Editing a minibinder against a DUF2513 protein

The target is a DUF2513 domain-containing protein from Rahnella sikkimica.

Target sequence: MLTFCGDQLFIRGRDIIFFYKIKAIKMNRDNGVVYKMLKFVKNNGRAQLQDFPEFSPEIAEWHFHYLIDNRLVSKVQSKYDGQYIITGLTTVGNMQLIEGAE

Starting binder sequence: MSEIDRIALRLLRRYLRRIRRRGGDLDEYARRLWREVARELRRWRRRNGLRPLTSQEVWDEVDRLLMRAIRRVAAQ

Predicted starting complex, target first:
């Protein structure tokens, strides 16, 4: 406990490490995540962000919006909270799911 | 400093205080902070009538917001 106050250099060291971890989070597209999400939509006919708890929240959010942004899925936006609900696969989304089934 | 920059800075400071007081998993805290800033950015843009950002645009803007916030903390 007192080490945090008496170890100001240590606390600054942890701050620097934390800043480094923040910078390192930059996301790249993971085709496995894309495939799993598209397959979920095909099997369930719809999806919300909370349907993907197996991925970390940032990975799930990034890929959920990736599907929407690249028109792989159709969507509606809730009037109440602004959240997207995926409502199905597009033709392009179906094609990408078939190609990713290897 | 814009309103969204103030929000990002406030969130960063909150996590720094928690880390200093209790320690914890820095990777998990970094992921939570990114998520919270991303959520606030999307909300802020909706409130201001701005077009929705793509996923890549959100992550790029969150990176910029957090880098600016870090620089401000480091300058104090």
């Amino acid at each position: 406990m007192l080490t945090f106050c008496g170890d100001q250099l240590f606390i600054r060291g942890r701050d620097i490490i934390f800043f480094y971890k923040i910078k390192a989070i930059k996301m790249n597209r993971d085709n496995g995540v894309v495939y799993k999400m598209l397959k979920f939509v095909k099997n369930n006919g719809r999806a919300q962000l909370q349907d993907f708890p197996e991925f970390s929240p940032e990975i799930a959010e990034w890929h959920f919006h990736y599907l929407i942004d690249n028109r792989l899925v159709s969507k509606v936006q809730s009037k109440y909270d602004g959240q997207y609900i995926i409502t199905g696969l597009t033709t392009v989304g179906n094609m990408q799911l078939i190609e990713g089934a290897e | 400093m814009s309103e969204i920059d103030r929000i990002a800075l406030r969130l960063l400071r909150r996590y720094l205080r928690r880390i200093r007081r209790r320690g914890g998993d820095l990777d998990e805290y970094a992921r939570r902070l990114w998520r919270e800033v991303a959520r606030e950015l999307r909300r802020w843009r909706r409130r201001n009538g701005l077009r929705p950002l793509t996923s890549q645009e959100v992550w790029d803007e969150v990176d910029r917001l957090l880098m600016r916030a870090i620089r401000r903390v480091a300058a104090q």

All structures and binding outcomes here are computational predictions, and none comes from an assay.

Design 1. Q: Is predicted binding with G24A tighter, looser or the same as in the reference, the best design so far (here, the starting binder)? A: About the same, so the reference stays. The binder's loop residue Gly24 hydrogen-bonds to target Arg14 through its backbone, and alanine keeps that bond. A salt bridge also appears between binder Arg35 and target Glu58, without a clear benefit.

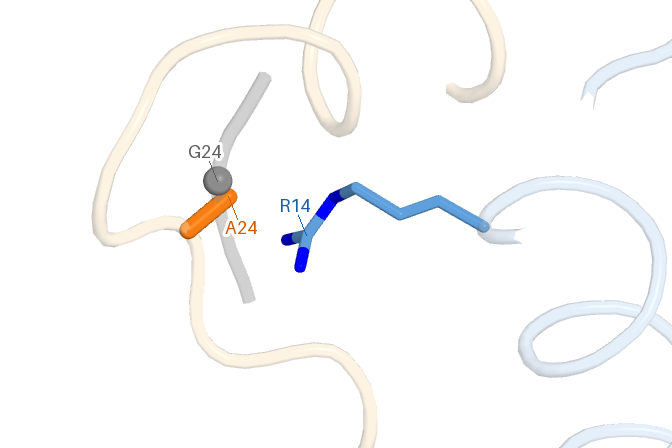
G24A beside target Arg14, with the old side chain gray, the new one orange and target residues blue, as in all the close-ups. Throughout, dashed lines are the polar contacts of just the one model drawn; the description keeps to bonds found in a majority of the models.

Design 2. Q: Is the L16P variant predicted to bind worse than the reference? A: Yes, it is worse. Leu16, in the binder's first helix, rests against target Asp15, Phe18 and Phe19, while the proline variant cannot be placed reliably. Proline lacks the backbone hydrogen that a helix needs, so it probably distorts the helix as well as removing leucine's packing.

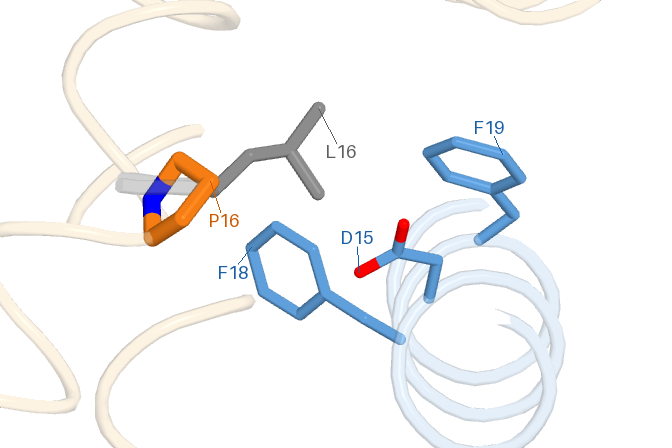
L16P laid onto the reference pose, with target Asp15, Phe18 and Phe19.

Design 3. Q: Would G24S hurt the binder's modelled grip on the target? A: Yes, it would weaken it. The backbone bond from binder Gly24 to target Arg14 cannot be confirmed with serine, because the pose becomes uncertain. Alanine is tolerated here, so glycine is not essential, and the contacts do not explain why serine fares worse.

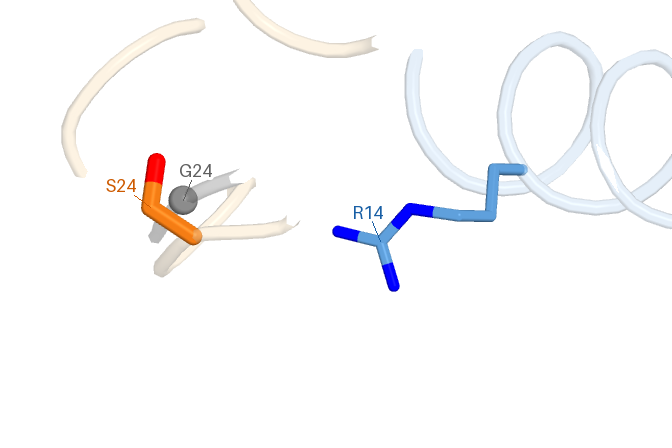
G24S laid onto the reference pose, with target Arg14.

Design 4. Q: Suppose W59E is introduced. What happens to predicted binding? A: It stays roughly put, and the edit is not kept. Trp59, in the binder's third helix, lies against target Met27 and Trp62. The tie suggests that this large ring is dispensable, but the glutamate variant has no trustworthy pose, so what takes the place of those contacts is unknown.

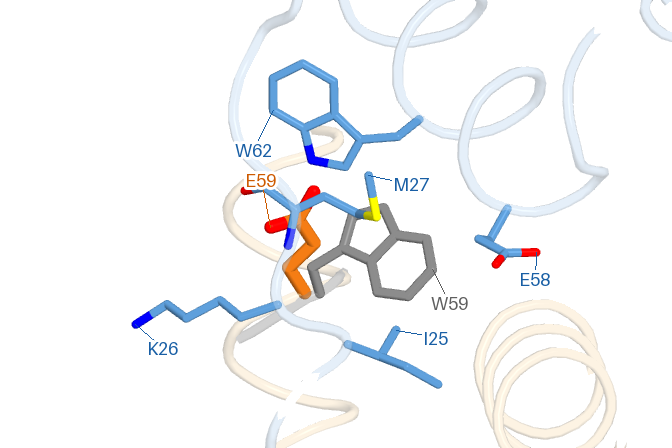
W59E laid onto the reference pose, with target residues including Met27, Glu58 and Trp62.

Design 5. Q: If D27A were the only difference from the reference, would predicted binding remain the same? A: Yes, about the same. Asp27, in the binder's second helix, forms a salt bridge with target Lys21, which alanine only grazes. Elsewhere, binder Asp63 pairs with target Lys26, while binder Ser55 and Trp59 lose some packing. The original bridge seems either to matter little or to be compensated.

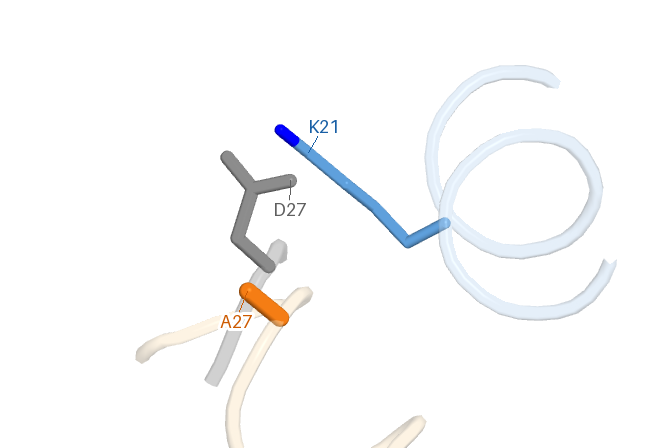
D27A beside target Lys21.

Design 6. Q: What is the predicted verdict on Y29F: tighter, looser or the same? A: Looser. Tyr29, in the binder's second helix, leans on target Phe18, and the phenylalanine variant yields no dependable pose. The edit removes only a hydroxyl, which makes no evident hydrogen bond to the target, so the contacts leave this loss unexplained.

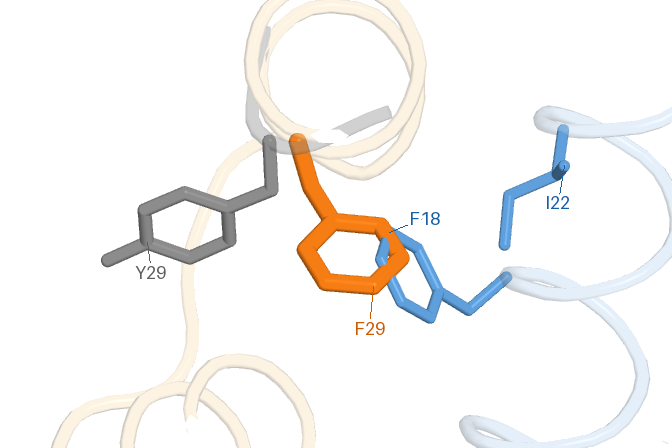
Y29F laid onto the reference pose, with target Phe18 and Ile22.

Design 7. Q: Is the A30W variant expected to bind worse than the reference? A: Yes, it is worse. Ala30, in the binder's second helix, nestles among target Phe18, Lys21 and Ile22. With tryptophan, no convincing arrangement emerges. A site that fits closely around a methyl group probably has no room for a double ring.

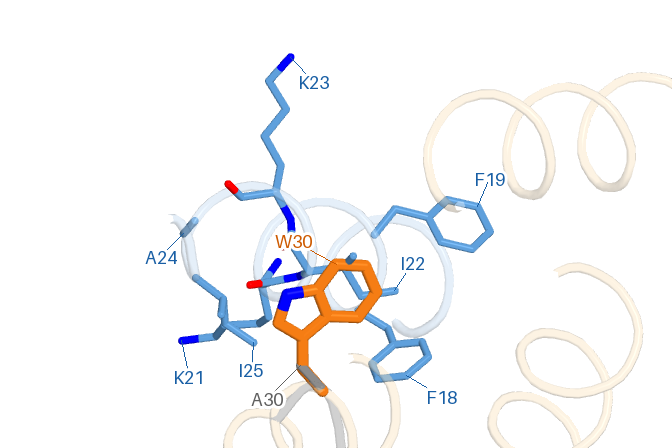
A30W laid onto the reference pose, with target residues including Phe18, Lys21 and Ile22.

Design 8. Q: Would A30Y hurt the binder's predicted grip? A: Yes, it would weaken it. The snug fit of binder Ala30 against target Phe18, Lys21 and Ile22 again gives way to an uncertain pose. Two large aromatics with the same result suggest that this position must stay small for the helices to lie close together.

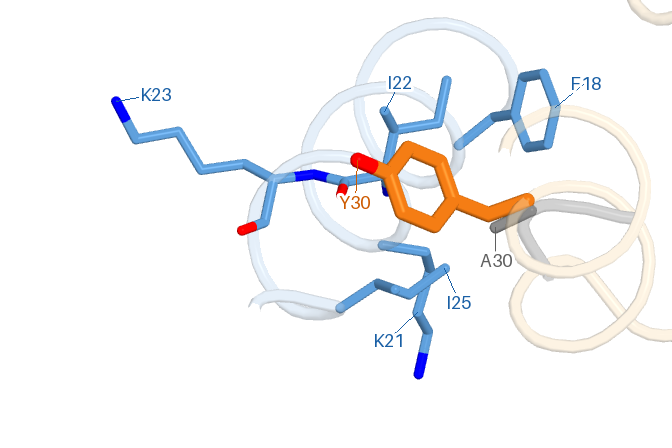
A30Y laid onto the reference pose, with target residues including Phe18, Lys21 and Ile22.

Design 9. Q: With L12A introduced, what happens to computed binding? A: It decreases. Leu12, in the binder's first helix, only brushes target Phe18, Phe19 and Ile22, yet the alanine variant has no reliable placement. Such light contacts hardly account for the loss. Leucine may instead support the binder's own core or complete the edge of a hydrophobic patch.

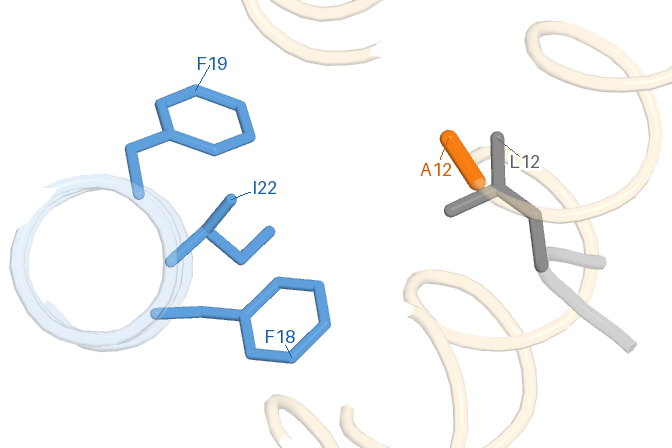
L12A beside target Phe18, Phe19 and Ile22.

Design 10. Q: If L53F were the only change, would predicted binding remain the same? A: Yes, essentially. Leu53 sits in a binder loop and just reaches target Asp69, while phenylalanine makes no lasting contact with the target. Extra hydrophobic surface probably offers little when there is nothing to bury it against. The starting binder remains the reference.

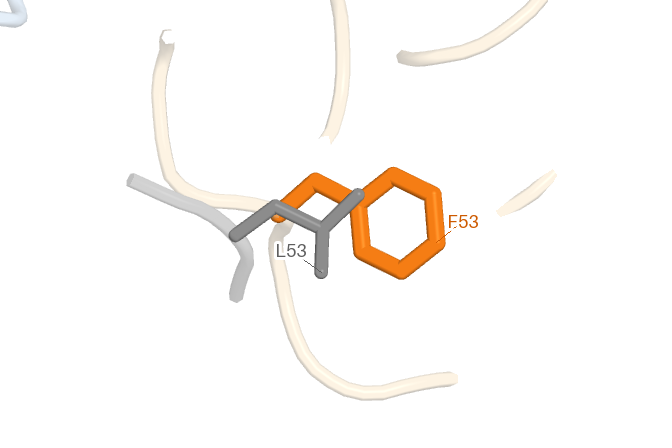
L53F, with no target residue close enough to be drawn.

Design 11. Q: Does Y29M make modelled binding tighter, looser or the same? A: About the same, so it is not adopted. Methionine takes over binder Tyr29's packing against target Phe18, and binder Arg35 gains a salt bridge to target Glu58. A flexible hydrophobic chain can apparently stand in for the ring, so the phenylalanine result does not show a need for the hydroxyl.

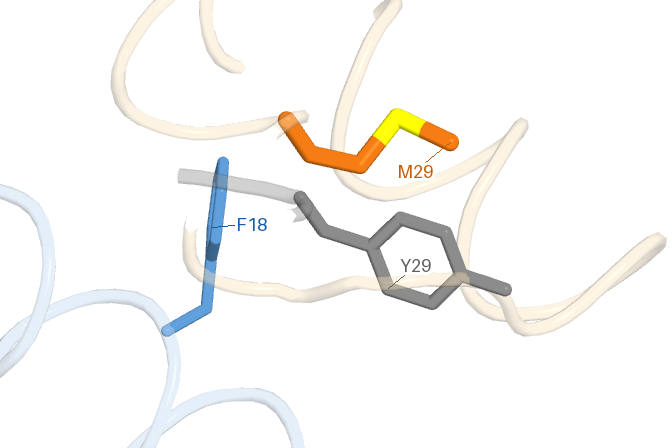
Y29M beside target Phe18.

Design 12. Q: Is the W59D variant predicted to bind worse than the reference? A: No, it is better, and it becomes the reference. Binder position 59 trades packing on target Met27 and Trp62 for a salt bridge with Arg29 in a target loop, and the pose shifts. Binder Arg31 switches its salt bridge from target Glu58 to Asp69. Binder Arg35 hydrogen-bonds to the Asp69 backbone, though it also nears the like-charged target Arg71, and binder Trp34 loses its hydrogen bond to the target Ile22 backbone. Glutamate at 59 only ties, so charge alone is not enough; aspartate's shorter reach may suit the shifted pose.

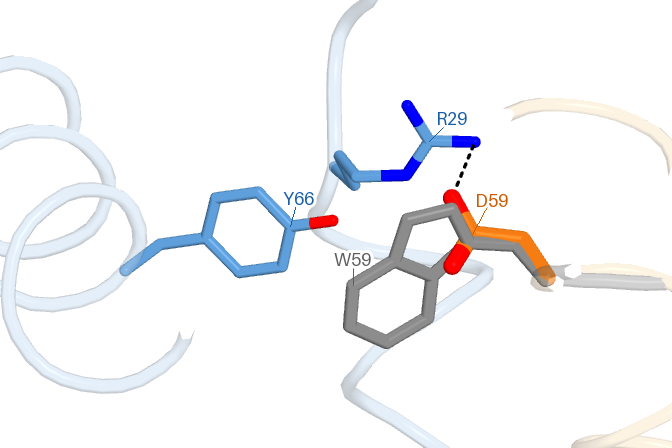
W59D with target Arg29 and Tyr66, the old binder laid onto the new pose.

Design 13. Q: Would A38E hurt the binder's predicted grip? A: No, it would improve it, and it joins W59D in the reference. Ala38, in the binder's second helix, has no consistent target contact, and glutamate only skims target Arg29. Binder Arg31 gains packing on target Ile25, and binder Glu28 meets target Asp69 despite their like charges. Binder Arg35 gives up its bond to Asp69 but escapes target Arg71, while binder Asp59 packs less on Arg29. The gain may come from this resettling or from a general attraction to Arg29.

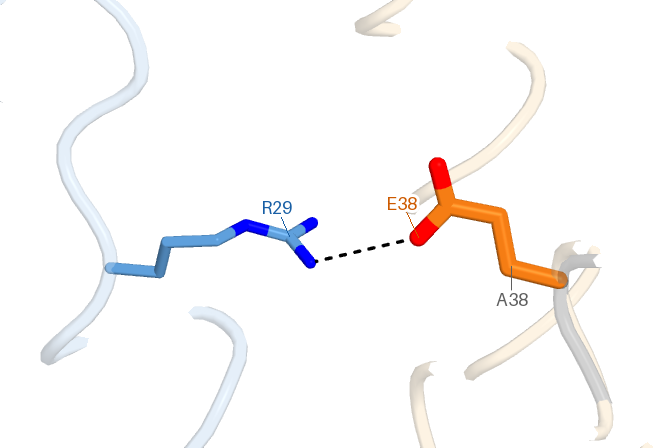
A38E with target Arg29, the old binder laid onto the new pose.

Design 14. Q: Suppose R32D is introduced. What happens to predicted binding? A: It decreases. Arg32, in the binder's second helix, lies against target Asp69 but close to the positive target Arg71, so reversing its charge might seem helpful. Aspartate, however, loses steady contact altogether, probably being too short and repelled by Asp69. Binder Glu28 and Arg31 also lose packing, and the bridge from binder Asp63 to target Lys26 breaks.

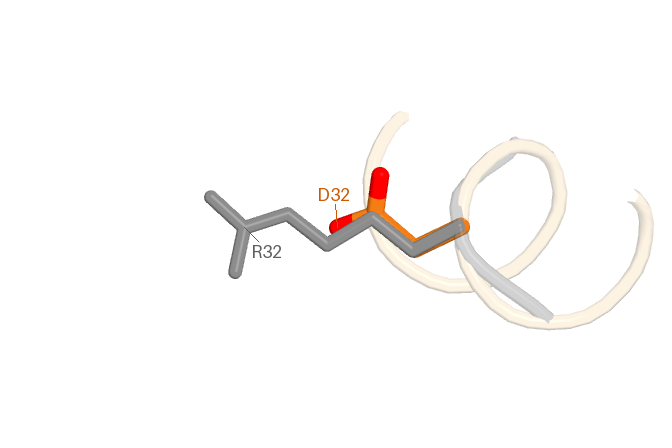
R32D, with the old binder laid onto the new pose and no target residue close enough to be drawn.

Design 15. Q: If D27W were the only difference from the reference, would predicted binding remain the same? A: No, it would increase greatly, and the edit is carried forward. Binder Asp27 engages just target Lys21, whereas tryptophan gives up that salt bridge and spreads across target Lys21, Ala24, Ile25 and Trp62. Binder Leu26 and Asp59 also gain packing, on target Lys21 and Lys26 respectively. Since alanine here is neutral in the starting binder, the benefit probably comes from covering this largely nonpolar surface, more than from removing the charge.

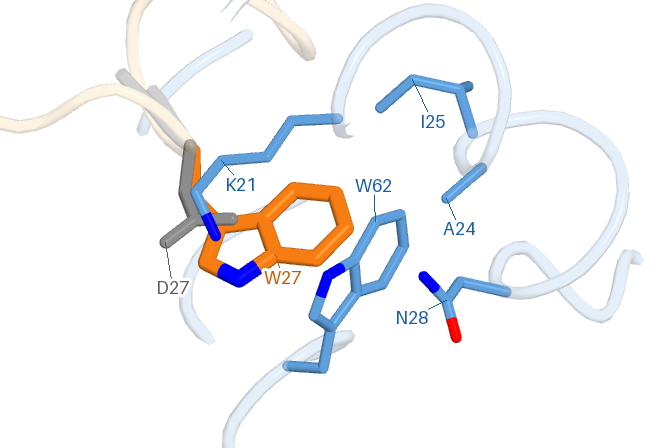
D27W with target Lys21, Ala24, Ile25, Asn28 and Trp62.

Design 16. Q: What is the predicted verdict on W34D: tighter, looser or the same? A: Much looser. Trp34, in the binder's second helix, covers target Ile25 and Lys26. Aspartate instead forms a salt bridge with target Lys23, and the binder adopts a different pose. The ring probably anchors the interface in a way that a new charge pair cannot replace.

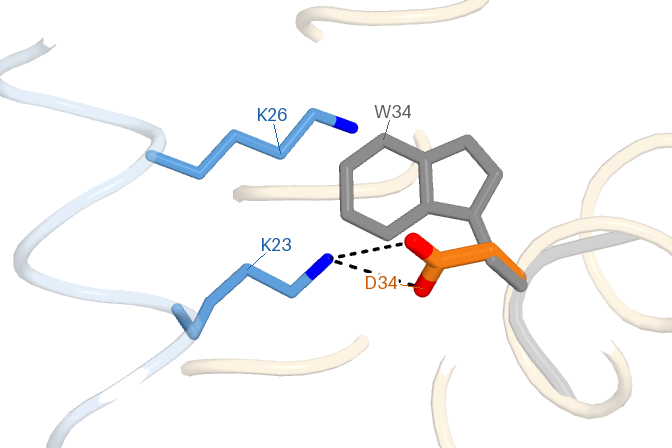
W34D with target Lys23 and Lys26, the old binder laid onto the new pose.

Design 17. Q: Is the R31F variant expected to bind worse than the reference? A: Yes, far worse. Binder Arg31, in the second helix, runs along target Ile25, Trp62, His65 and Tyr66 and forms a salt bridge with Asp69. Phenylalanine still touches Ile25, Trp62 and Asp69, but loses the bridge and the other contacts. Binder Trp27 also parts from target Ile25 and Trp62, and binder Arg20 from target Ile11. Arginine's long stem and charged tip seem to suit this mixed surface, while a rigid ring may displace the neighbouring tryptophan.

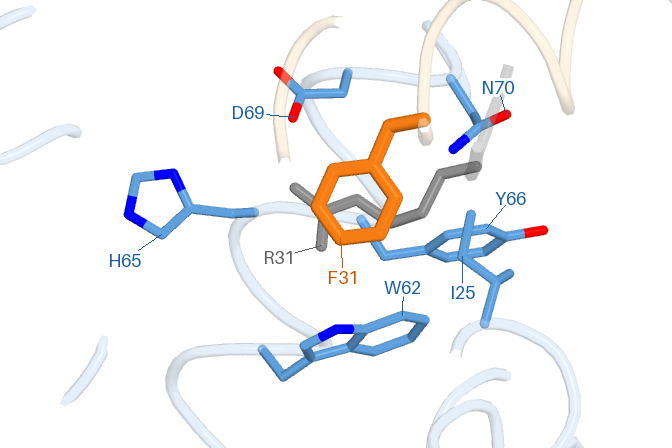
R31F with target Ile25, Trp62, His65, Tyr66, Asp69 and Asn70.

Design 18. Q: Would Y29L hurt the binder's modelled grip? A: No, it should hold steady, and the reference keeps Tyr29. Leucine packs against target Phe18 just as tyrosine does. Together with methionine, this suggests that the contact needs no aromatic ring, although the phenylalanine result warns that not every hydrophobic residue will serve.

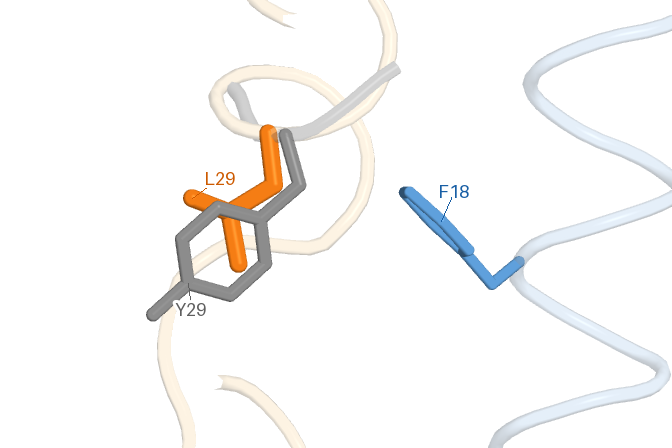
Y29L beside target Phe18.

Design 19. Q: With L26Y introduced, what happens to predicted binding? A: It stays about level, and the edit is left out. Leu26, in the binder's second helix, contacts target Ile17, Phe18 and Lys21. Tyrosine keeps Ile17 and reaches target Arg14 in place of the other two, while binder Ala30 loses touch with Phe18. The larger side chain seems to move the packing without improving it.

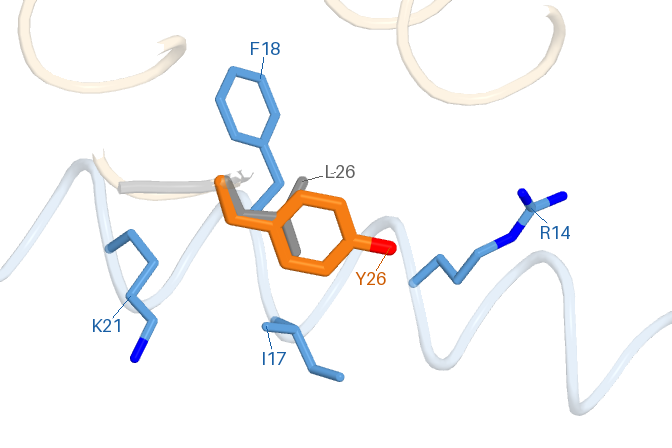
L26Y with target Arg14, Ile17, Phe18 and Lys21.

The best design overall is design 15, which carries W59D, A38E and D27W. It is predicted to bind far better than the starting binder, and its interface is modelled with confidence.

Final binder sequence: MSEIDRIALRLLRRYLRRIRRRGGDLWEYARRLWREVERELRRWRRRNGLRPLTSQEVDDEVDRLLMRAIRRVAAQ

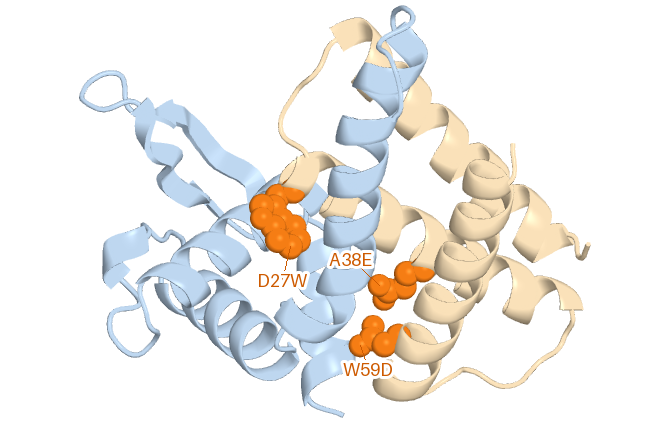
The final complex, with the target pale blue, the binder pale orange and the side chains that differ from the start as orange spheres.

What does this target want from a binder? The predictions favor hydrophobic cover for the target helix bearing Phe18, Phe19, Ile22 and Ile25. Binder Tyr15, Leu16, Ile19, Leu26, Tyr29, Leu33, Leu66 and Ile70 supply much of it, though several of these are never edited. Within the binder's second helix, the predictions favor tryptophans at 27 and 34 for broad packing, a small residue at 30, and arginines at 31 and 32 facing target Asp69. Acidic residues suit the region around target Lys26 and Arg29: Asp59, Asp60 and Asp63 form salt bridges there, and Glu38 lies nearby.

The predictions argue against proline at binder position 16, large rings at 30, phenylalanine at 31 and aspartate at 32 or 34. Alanine at 12, serine at 24 and phenylalanine at 29 are also disfavored, for less clear reasons. Tyrosine at 26, methionine or leucine at 29 and phenylalanine at 53 are tolerated but bring no predicted gain.